# Replacements in a nanobody designed against KhpA

The target is the RNA-binding protein KhpA from Alicyclobacillus, possibly a single domain of it, and the binder is a nanobody. Every structure and binding outcome here comes from computation, not from measurement.

Target sequence: MEKLIRFLVEAIVDYPQDIQIDAHTIDGGSVTYRLYVHPDDVGKVIGRQGRIVKSLRQILAASAHRQGLRVQLEIEAKR

Starting design: EVQLVESGGGVVQPGGSLRLSCVASRITVDIDPMAWYRQTPGNQRDWLATIVYNGRTFYADSVKGRFTVSRDNAKNTVYLQMNSLRPEDTALYYCRDLHNNYWGQGTLVTVSS

A model of the two together, with the target as the first chain:
Amino acid sequence: MEKLIRFLVEAIVDYPQDIQIDAHTIDGGSVTYRLYVHPDDVGKVIGRQGRIVKSLRQILAASAHRQGLRVQLEIEAKR
Amino acid sequence: EVQLVESGGGVVQPGGSLRLSCVASRITVDIDPMAWYRQTPGNQRDWLATIVYNGRTFYADSVKGRFTVSRDNAKNTVYLQMNSLRPEDTALYYCRDLHNNYWGQGTLVTVSS
């Protein structure tokens, strides 16, 4: 899952070297991924009306379903 | 053309407060990601705060707890509430539309005793 997130986000951002992904397993097959990006890239990853982040979540949900996982994606600004 | 007009800057004593406004035209501030930056002479613009479509906010560590970004969708305006101001907050403050990469002209904030 982390490699998929990195692959998709690298295609969107201007500062791919600042991408950081933390995975936090919650009970029984639920995982939260915290995606940190450069502050200037937050708008690109979220997009107008959240169109970009919603599409990212749909792609990740489809991949996670094949693996029997539930995933959440949270966007953060890297400080 | 997108137009962003900042206002509300001025001279204030340390510990004081100011509220900056950014009035937008030809974009909608609750659709586009919007941000505040500041710049001192000879330096790059520093990111301060971002507000996105669903009202979620992000802050630089240097201003977290002192500055609050908000918006009024009816006025198509983004605000930066600045509290507990310090002399090092003296800068030219800019509003930015992060989708279209447009900047306002800036509003000057001077914090001095």

Residues are numbered sequentially along each chain, not by an antibody scheme.

The starting design covers a helical stretch of the target, the loop from Gly47 to Gly50, and a neighboring strand. In CDR1, Ile31 forms a backbone hydrogen bond with target Gln49, Asp32 pairs with target Arg48, and Pro33 rests on target Gly43 and Gly47. CDR2 gathers Val52, Tyr53 and Phe58 around target Ile46, while Arg56 pairs with target Glu76.

In CDR3, Arg96 pairs with target Asp40, Leu98 lies on target Gly43, and His99 meets target Arg48. The framework also takes part: Tyr37 hydrogen-bonds to target Asp40, Trp47 touches target Pro39 and Ala77, and Asp61 pairs with target Arg79.

## Variant 1

With aspartate 32 to glutamate and phenylalanine 58 to leucine, predicted binding is much weaker than for the starting design. No reliable pose emerges, so the new contacts are unknown. Glutamate keeps the charge that paired with target Arg48 but adds length, and leucine may cover less of target Val42, Ile46, Glu76 and Ala77 than the ring does.

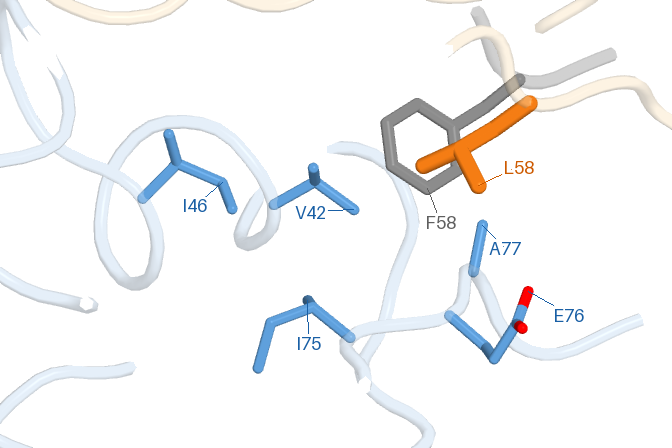
Phenylalanine 58 to leucine near target Val42, Ile46, Glu76 and Ala77, with the old side chain gray, the new one orange and target residues blue. Each close-up shows one of several predicted models, with close polar atoms joined by dashes; only those that persist from model to model count as bonds in the text.

## Variant 2

Changing tyrosine 53 to phenylalanine and histidine 99 to tryptophan makes the modelled interaction stronger. His99 touched only target Arg48, whereas Trp99 also reaches Lys44, Gly47 and Ile52 of the target. Phe53 keeps target Ile46, Gln49 and Gly50 but loses Lys54. The broader tryptophan ring is a plausible source of the gain, and both replacements carry forward.

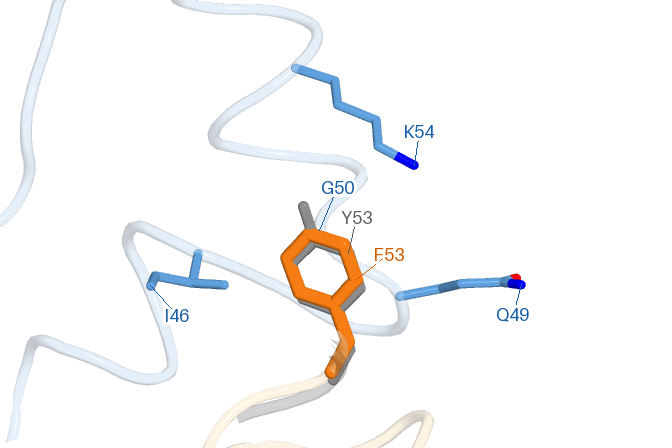
Tyrosine 53 to phenylalanine beside target Ile46, Gln49, Gly50 and Lys54.

## Variant 3

Phenylalanine 53 to serine, with leucine 98 to isoleucine, is expected to give a much weaker binder than the best design so far. Its placement is uncertain. Serine is probably too small to cover target Ile46, Gln49 and Gly50, and isoleucine, which branches close to the backbone, may sit differently on target Gly43.

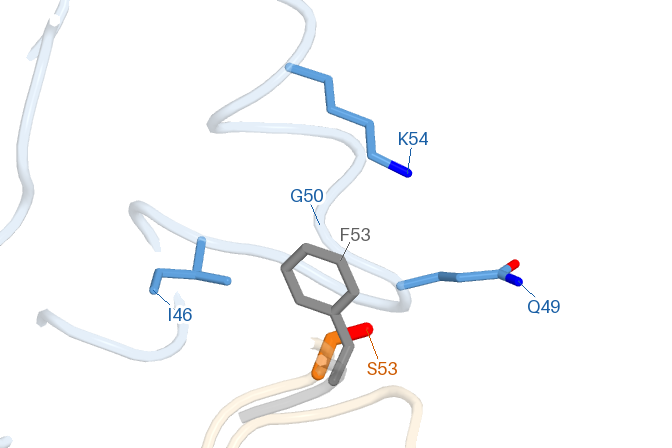
Phenylalanine 53 to serine, laid onto the earlier pose, near target Ile46, Gln49, Gly50 and Lys54.

## Variant 4

The pairing of valine 52 to isoleucine and leucine 98 to tyrosine is computed to be strongly unfavorable. Binder position 52 still touches target Ile46. Tyr98 keeps target Gly43, adds Asp40 and hydrogen-bonds to the Pro39 backbone. However, Phe58 loses target Glu76 and Ala77, and Trp99 loses target Gly47, suggesting that the added bulk shifts the binder.

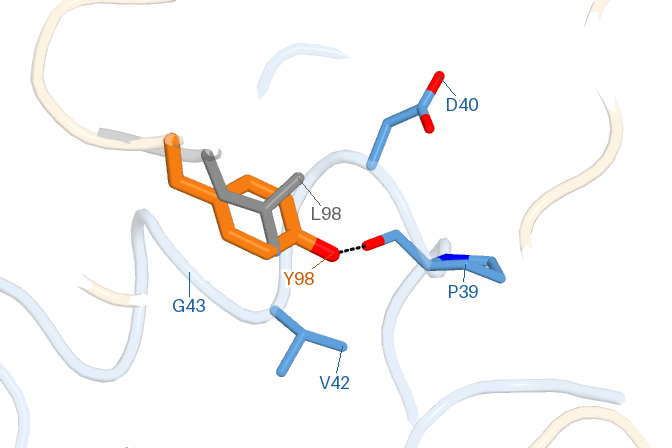
Leucine 98 to tyrosine among target Pro39, Asp40, Val42 and Gly43.

## Variant 5

After aspartate 32 to asparagine and leucine 98 to phenylalanine, the modelled interaction gets much weaker. The complex has no dependable pose. Asparagine resembles aspartate in shape but lacks the charge for a salt bridge with target Arg48, and a ring at 98 may crowd the helix at target Gly43.

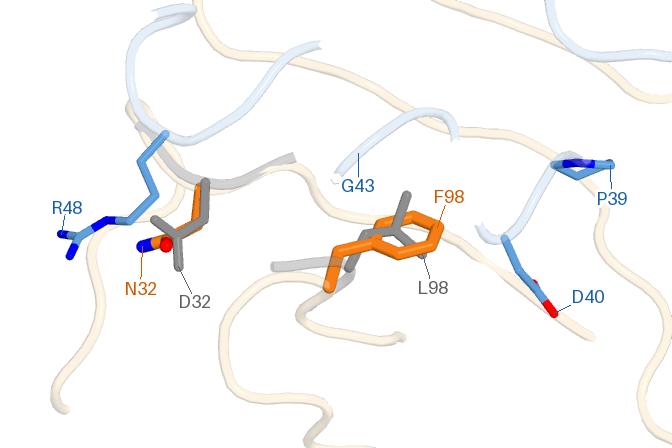
Leucine 98 to phenylalanine and aspartate 32 to asparagine near target Pro39, Asp40, Gly43 and Arg48.

## Variant 6

Proline 33 to alanine and tyrosine 59 to glycine leave predicted binding about the same. Alanine only grazes target Gly43, where proline rested, and position 59 hardly reaches target Arg79 in either form. Both smaller residues seem tolerated, but neither is kept.

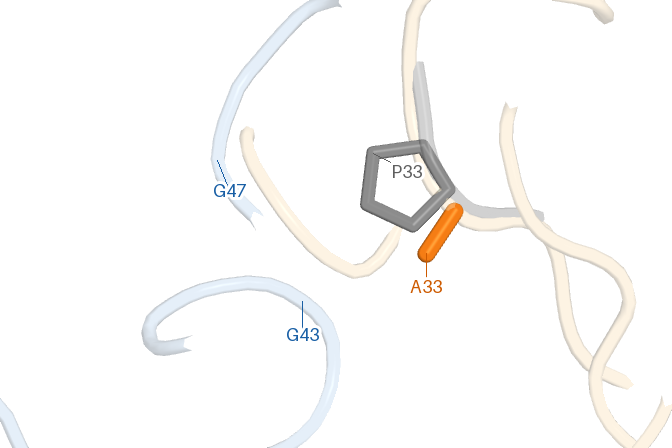
Proline 33 to alanine opposite target Gly43 and Gly47.

## Variant 7

For aspartate 32 to histidine with phenylalanine 58 to proline, predicted binding is far weaker. No trustworthy pose is found. Histidine removes the negative partner of target Arg48, while proline gives up the ring spanning target Val42 to Ala77 and may distort the binder's backbone.

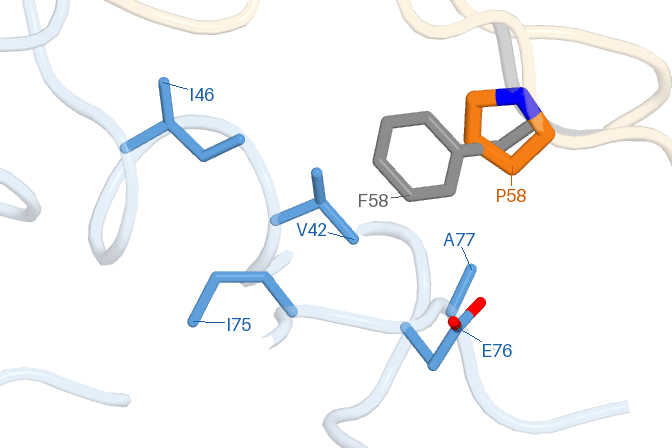
Phenylalanine 58 to proline, laid onto the earlier pose, near target Val42, Ile46, Glu76 and Ala77.

## Variant 8

Isoleucine 31 to threonine, together with phenylalanine 53 to tyrosine, is computed to be favorable. Thr31 sheds isoleucine's packing against target Arg48 but retains the backbone hydrogen bond to Gln49, and Asp32 now lies against Arg48 as well as pairing with it. Tyr53 regains target Lys54, perhaps through the reach of its hydroxyl. Either replacement could contribute, and this becomes the best design so far.

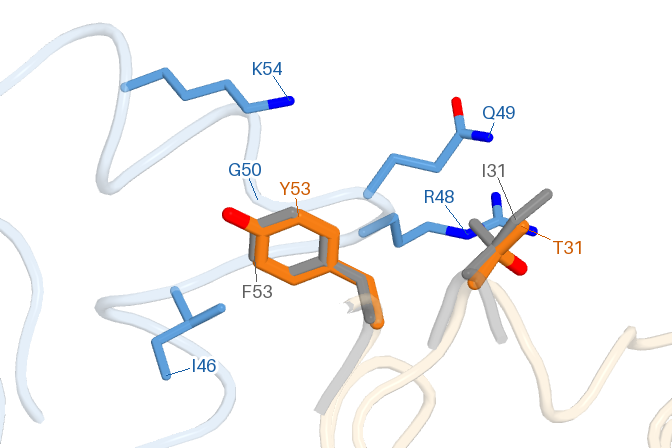
Phenylalanine 53 to tyrosine and isoleucine 31 to threonine beside target Ile46, Arg48, Gln49 and Lys54.

## Variant 9

The variant with aspartate 32 to glycine and tyrosine 59 to asparagine is expected to be a much weaker binder. Gly32 loses both the salt bridge and the packing with target Arg48, while position 59 stays marginal to target Arg79. Since removing Tyr59 was tolerated in variant 6, the lost aspartate is the likelier cause.

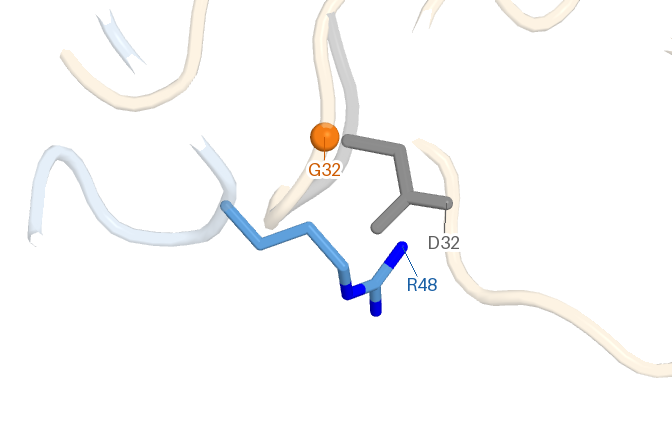
Aspartate 32 to glycine facing target Arg48.

## Variant 10

With aspartate 32 to glutamine and arginine 96 to lysine, the modelled interaction weakens sharply. The binder cannot be placed with confidence. Glutamine offers target Arg48 no charge, and lysine, though positive, may not reproduce arginine's reach toward target Asp40.

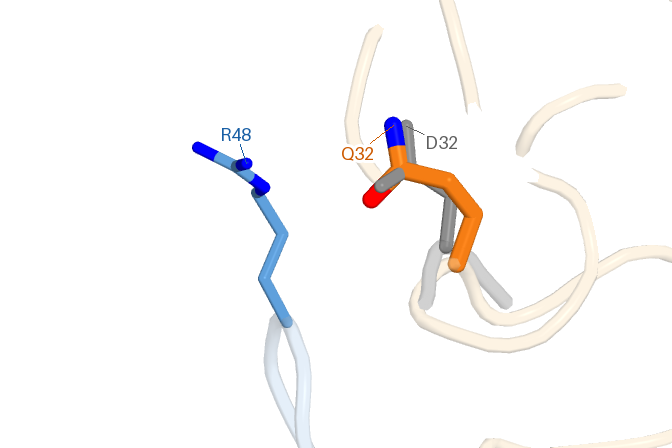
Aspartate 32 to glutamine facing target Arg48.

## Variant 11

Leucine 98 to isoleucine and tryptophan 99 to histidine make predicted binding weaker. Ile98 still lies on target Gly43, but His99 keeps only Arg48, giving up Gly47 and Ile52 of the target. Phe58 also loses target Glu76. The result echoes variant 2 in suggesting that a large ring suits position 99.

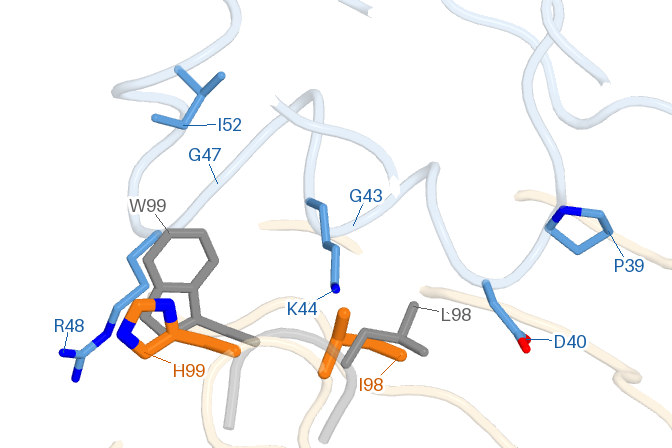
Tryptophan 99 to histidine and leucine 98 to isoleucine near target Gly43, Gly47, Arg48 and Ile52.

## Variant 12

Combining aspartate 32 to tyrosine with tryptophan 99 to phenylalanine is computed to be highly unfavorable. Tyr32 touches target Arg48 without a salt bridge, and Phe99 keeps only target Gly47. Phe58 slides from target Val42 and Ile46 toward Ile75, so the disturbance appears to spread across the interface.

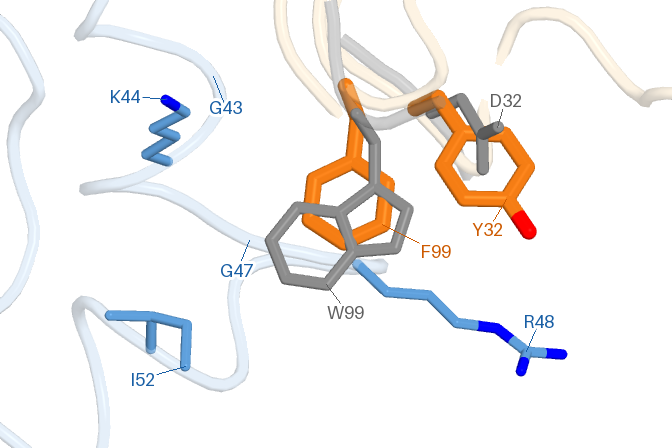
Tryptophan 99 to phenylalanine and aspartate 32 to tyrosine near target Gly47, Arg48 and Ile52.

## Variant 13

With valine 52 to isoleucine and tyrosine 59 to glutamate, the modelled interaction gets stronger, and both replacements are kept. Binder Ile52 touches target Ile46 as valine did, Pro33 gains target Gly47, and Phe58 loses target Ile46. Glu59 scarcely meets target Arg79, although their opposite charges may attract at a distance. The contacts do not clearly explain the gain, but it suggests that tyrosine 98 was the problem in variant 4.

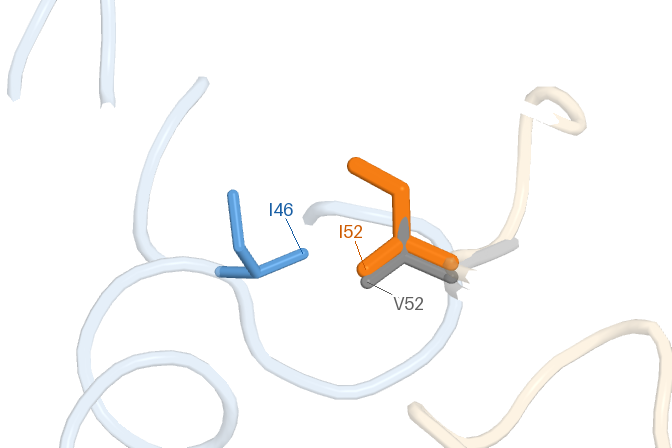
Valine 52 to isoleucine against target Ile46.

## Variant 14

Proline 33 to phenylalanine plus tyrosine 53 to phenylalanine is expected to yield a far weaker binder. No convincing pose results. Phe53 appeared in an earlier best design, so suspicion falls on position 33. Target Gly43 and Gly47 have no side chains and let proline approach closely, probably leaving little room for a ring.

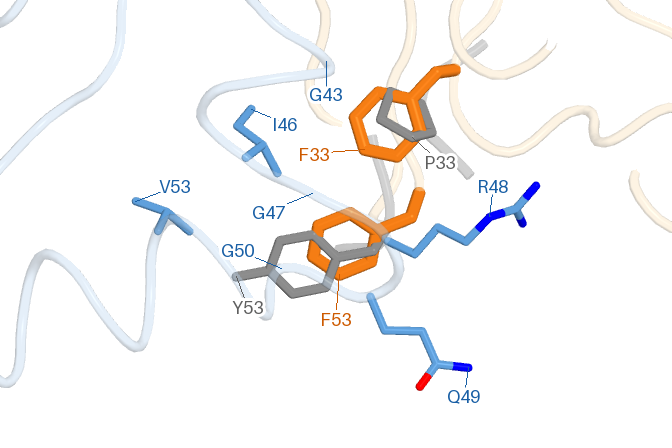
Tyrosine 53 to phenylalanine and proline 33 to phenylalanine near target Gly43, Ile46, Gly47 and Gln49.

## Variant 15

When proline 33 to phenylalanine accompanies arginine 56 to leucine, predicted binding is much weaker. The pose is again unresolved. Besides possible crowding at 33, leucine cannot form arginine's salt bridge with target Glu76 or its hydrogen bond to the target's Ile75 backbone.

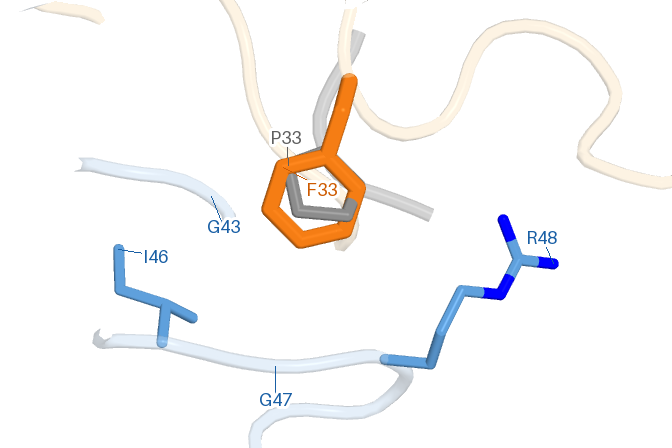
Proline 33 to phenylalanine opposite target Gly43, Ile46, Gly47 and Arg48.

## Variant 16

Threonine 31 to serine and asparagine 100 to glutamate give stronger predicted binding. Ser31 stops packing against target Gln49 but preserves their backbone hydrogen bond. Asn100 had no persistent contact, whereas Glu100 forms a salt bridge with target Arg48, joining Asp32. This second acidic partner plausibly explains the gain, and the variant becomes the best design so far.

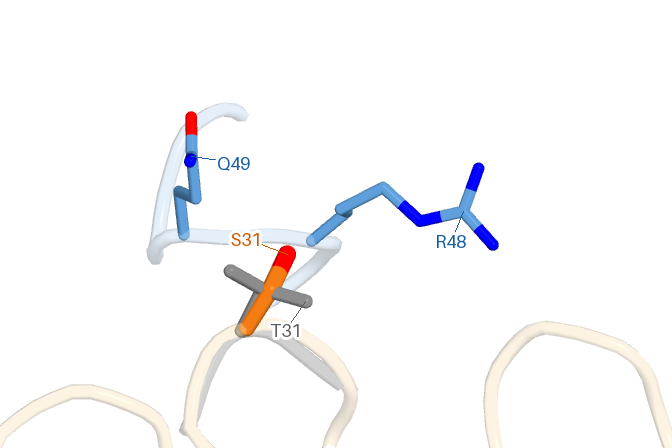
Threonine 31 to serine beside target Arg48 and Gln49.

## Variant 17

Serine 31 to leucine with isoleucine 52 to valine makes the modelled interaction much weaker. Leu31 keeps the backbone hydrogen bond and adds packing on target Gln49, and Val52 still touches target Ile46. Pro33 loses target Gly47, hinting at a shift of CDR1, but the contacts leave so large a drop mostly unexplained.

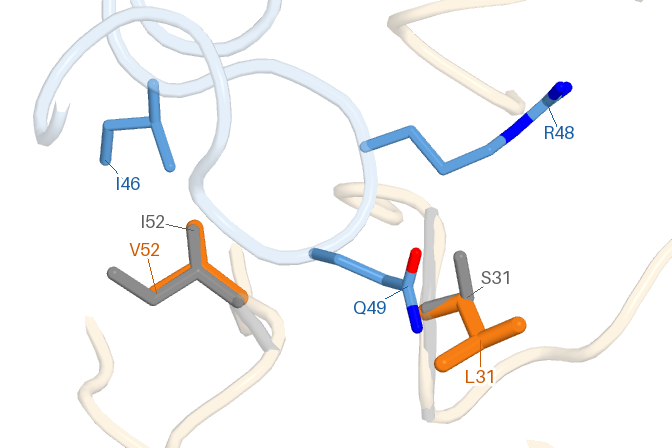
Serine 31 to leucine and isoleucine 52 to valine near target Ile46, Arg48 and Gln49.

## Variant 18

Phenylalanine 58 to leucine and leucine 98 to isoleucine are together computed to be strongly unfavorable. Leu58 holds target Glu76 but loses Val42 and Ala77. Ile98 remains on target Gly43, and Trp99 picks up target Lys44. Leucine seems too small to span helix and strand, though isoleucine may share the cost.

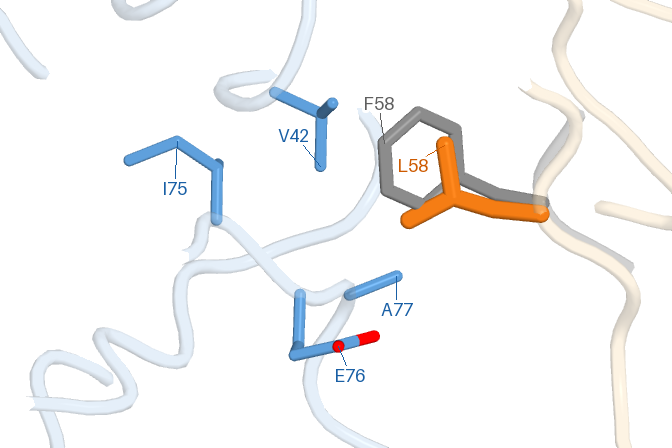
Phenylalanine 58 to leucine near target Val42, Ile75, Glu76 and Ala77.

## The final design

Variant 16 is the best overall. It has a confidently modelled interface and is expected to be a much stronger binder than the starting design, from which it differs at Ser31, Ile52, Glu59, Trp99 and Glu100.

Final design: EVQLVESGGGVVQPGGSLRLSCVASRITVDSDPMAWYRQTPGNQRDWLATIIYNGRTFEADSVKGRFTVSRDNAKNTVYLQMNSLRPEDTALYYCRDLWENYWGQGTLVTVSS

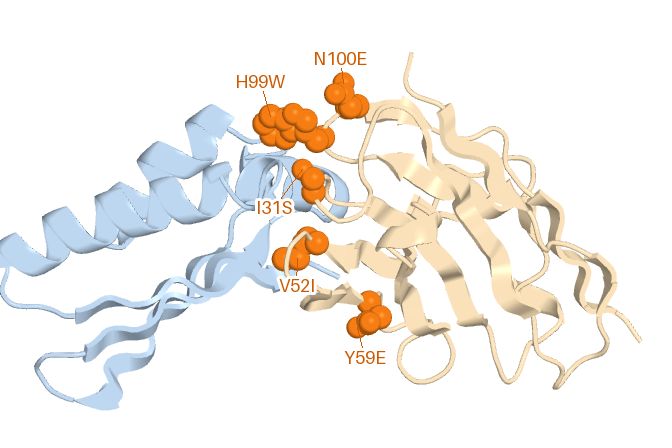
The whole final complex, with the target pale blue, the binder pale orange and side chains that differ from the start as orange spheres.

## What this target wants from a binder

Because replacements came in pairs, preferences at single positions are inferences. The predictions favor surrounding target Arg48 with Asp32, Glu100 and the broad ring of Trp99. Every variant that replaced Asp32 has much weaker predicted binding, even the one with glutamate.

They also favor aromatic rings at 53 and 58, with isoleucine at 52, over the surface around target Ile46. Compact residues suit the target's glycines: proline or alanine at 33 and leucine at 98. Position 31 binds through its backbone in the models and does well with a small polar side chain, while 59 tolerates glutamate. Arg56, Asp61 and Arg96 supply salt bridges to target Glu76, Arg79 and Asp40, and framework Tyr37 and Trp47 persist untested.

The predictions argue against aromatic rings at 33 or 98, smaller side chains at 53, 58 or 99, and any added contact that displaces the rest of the interface.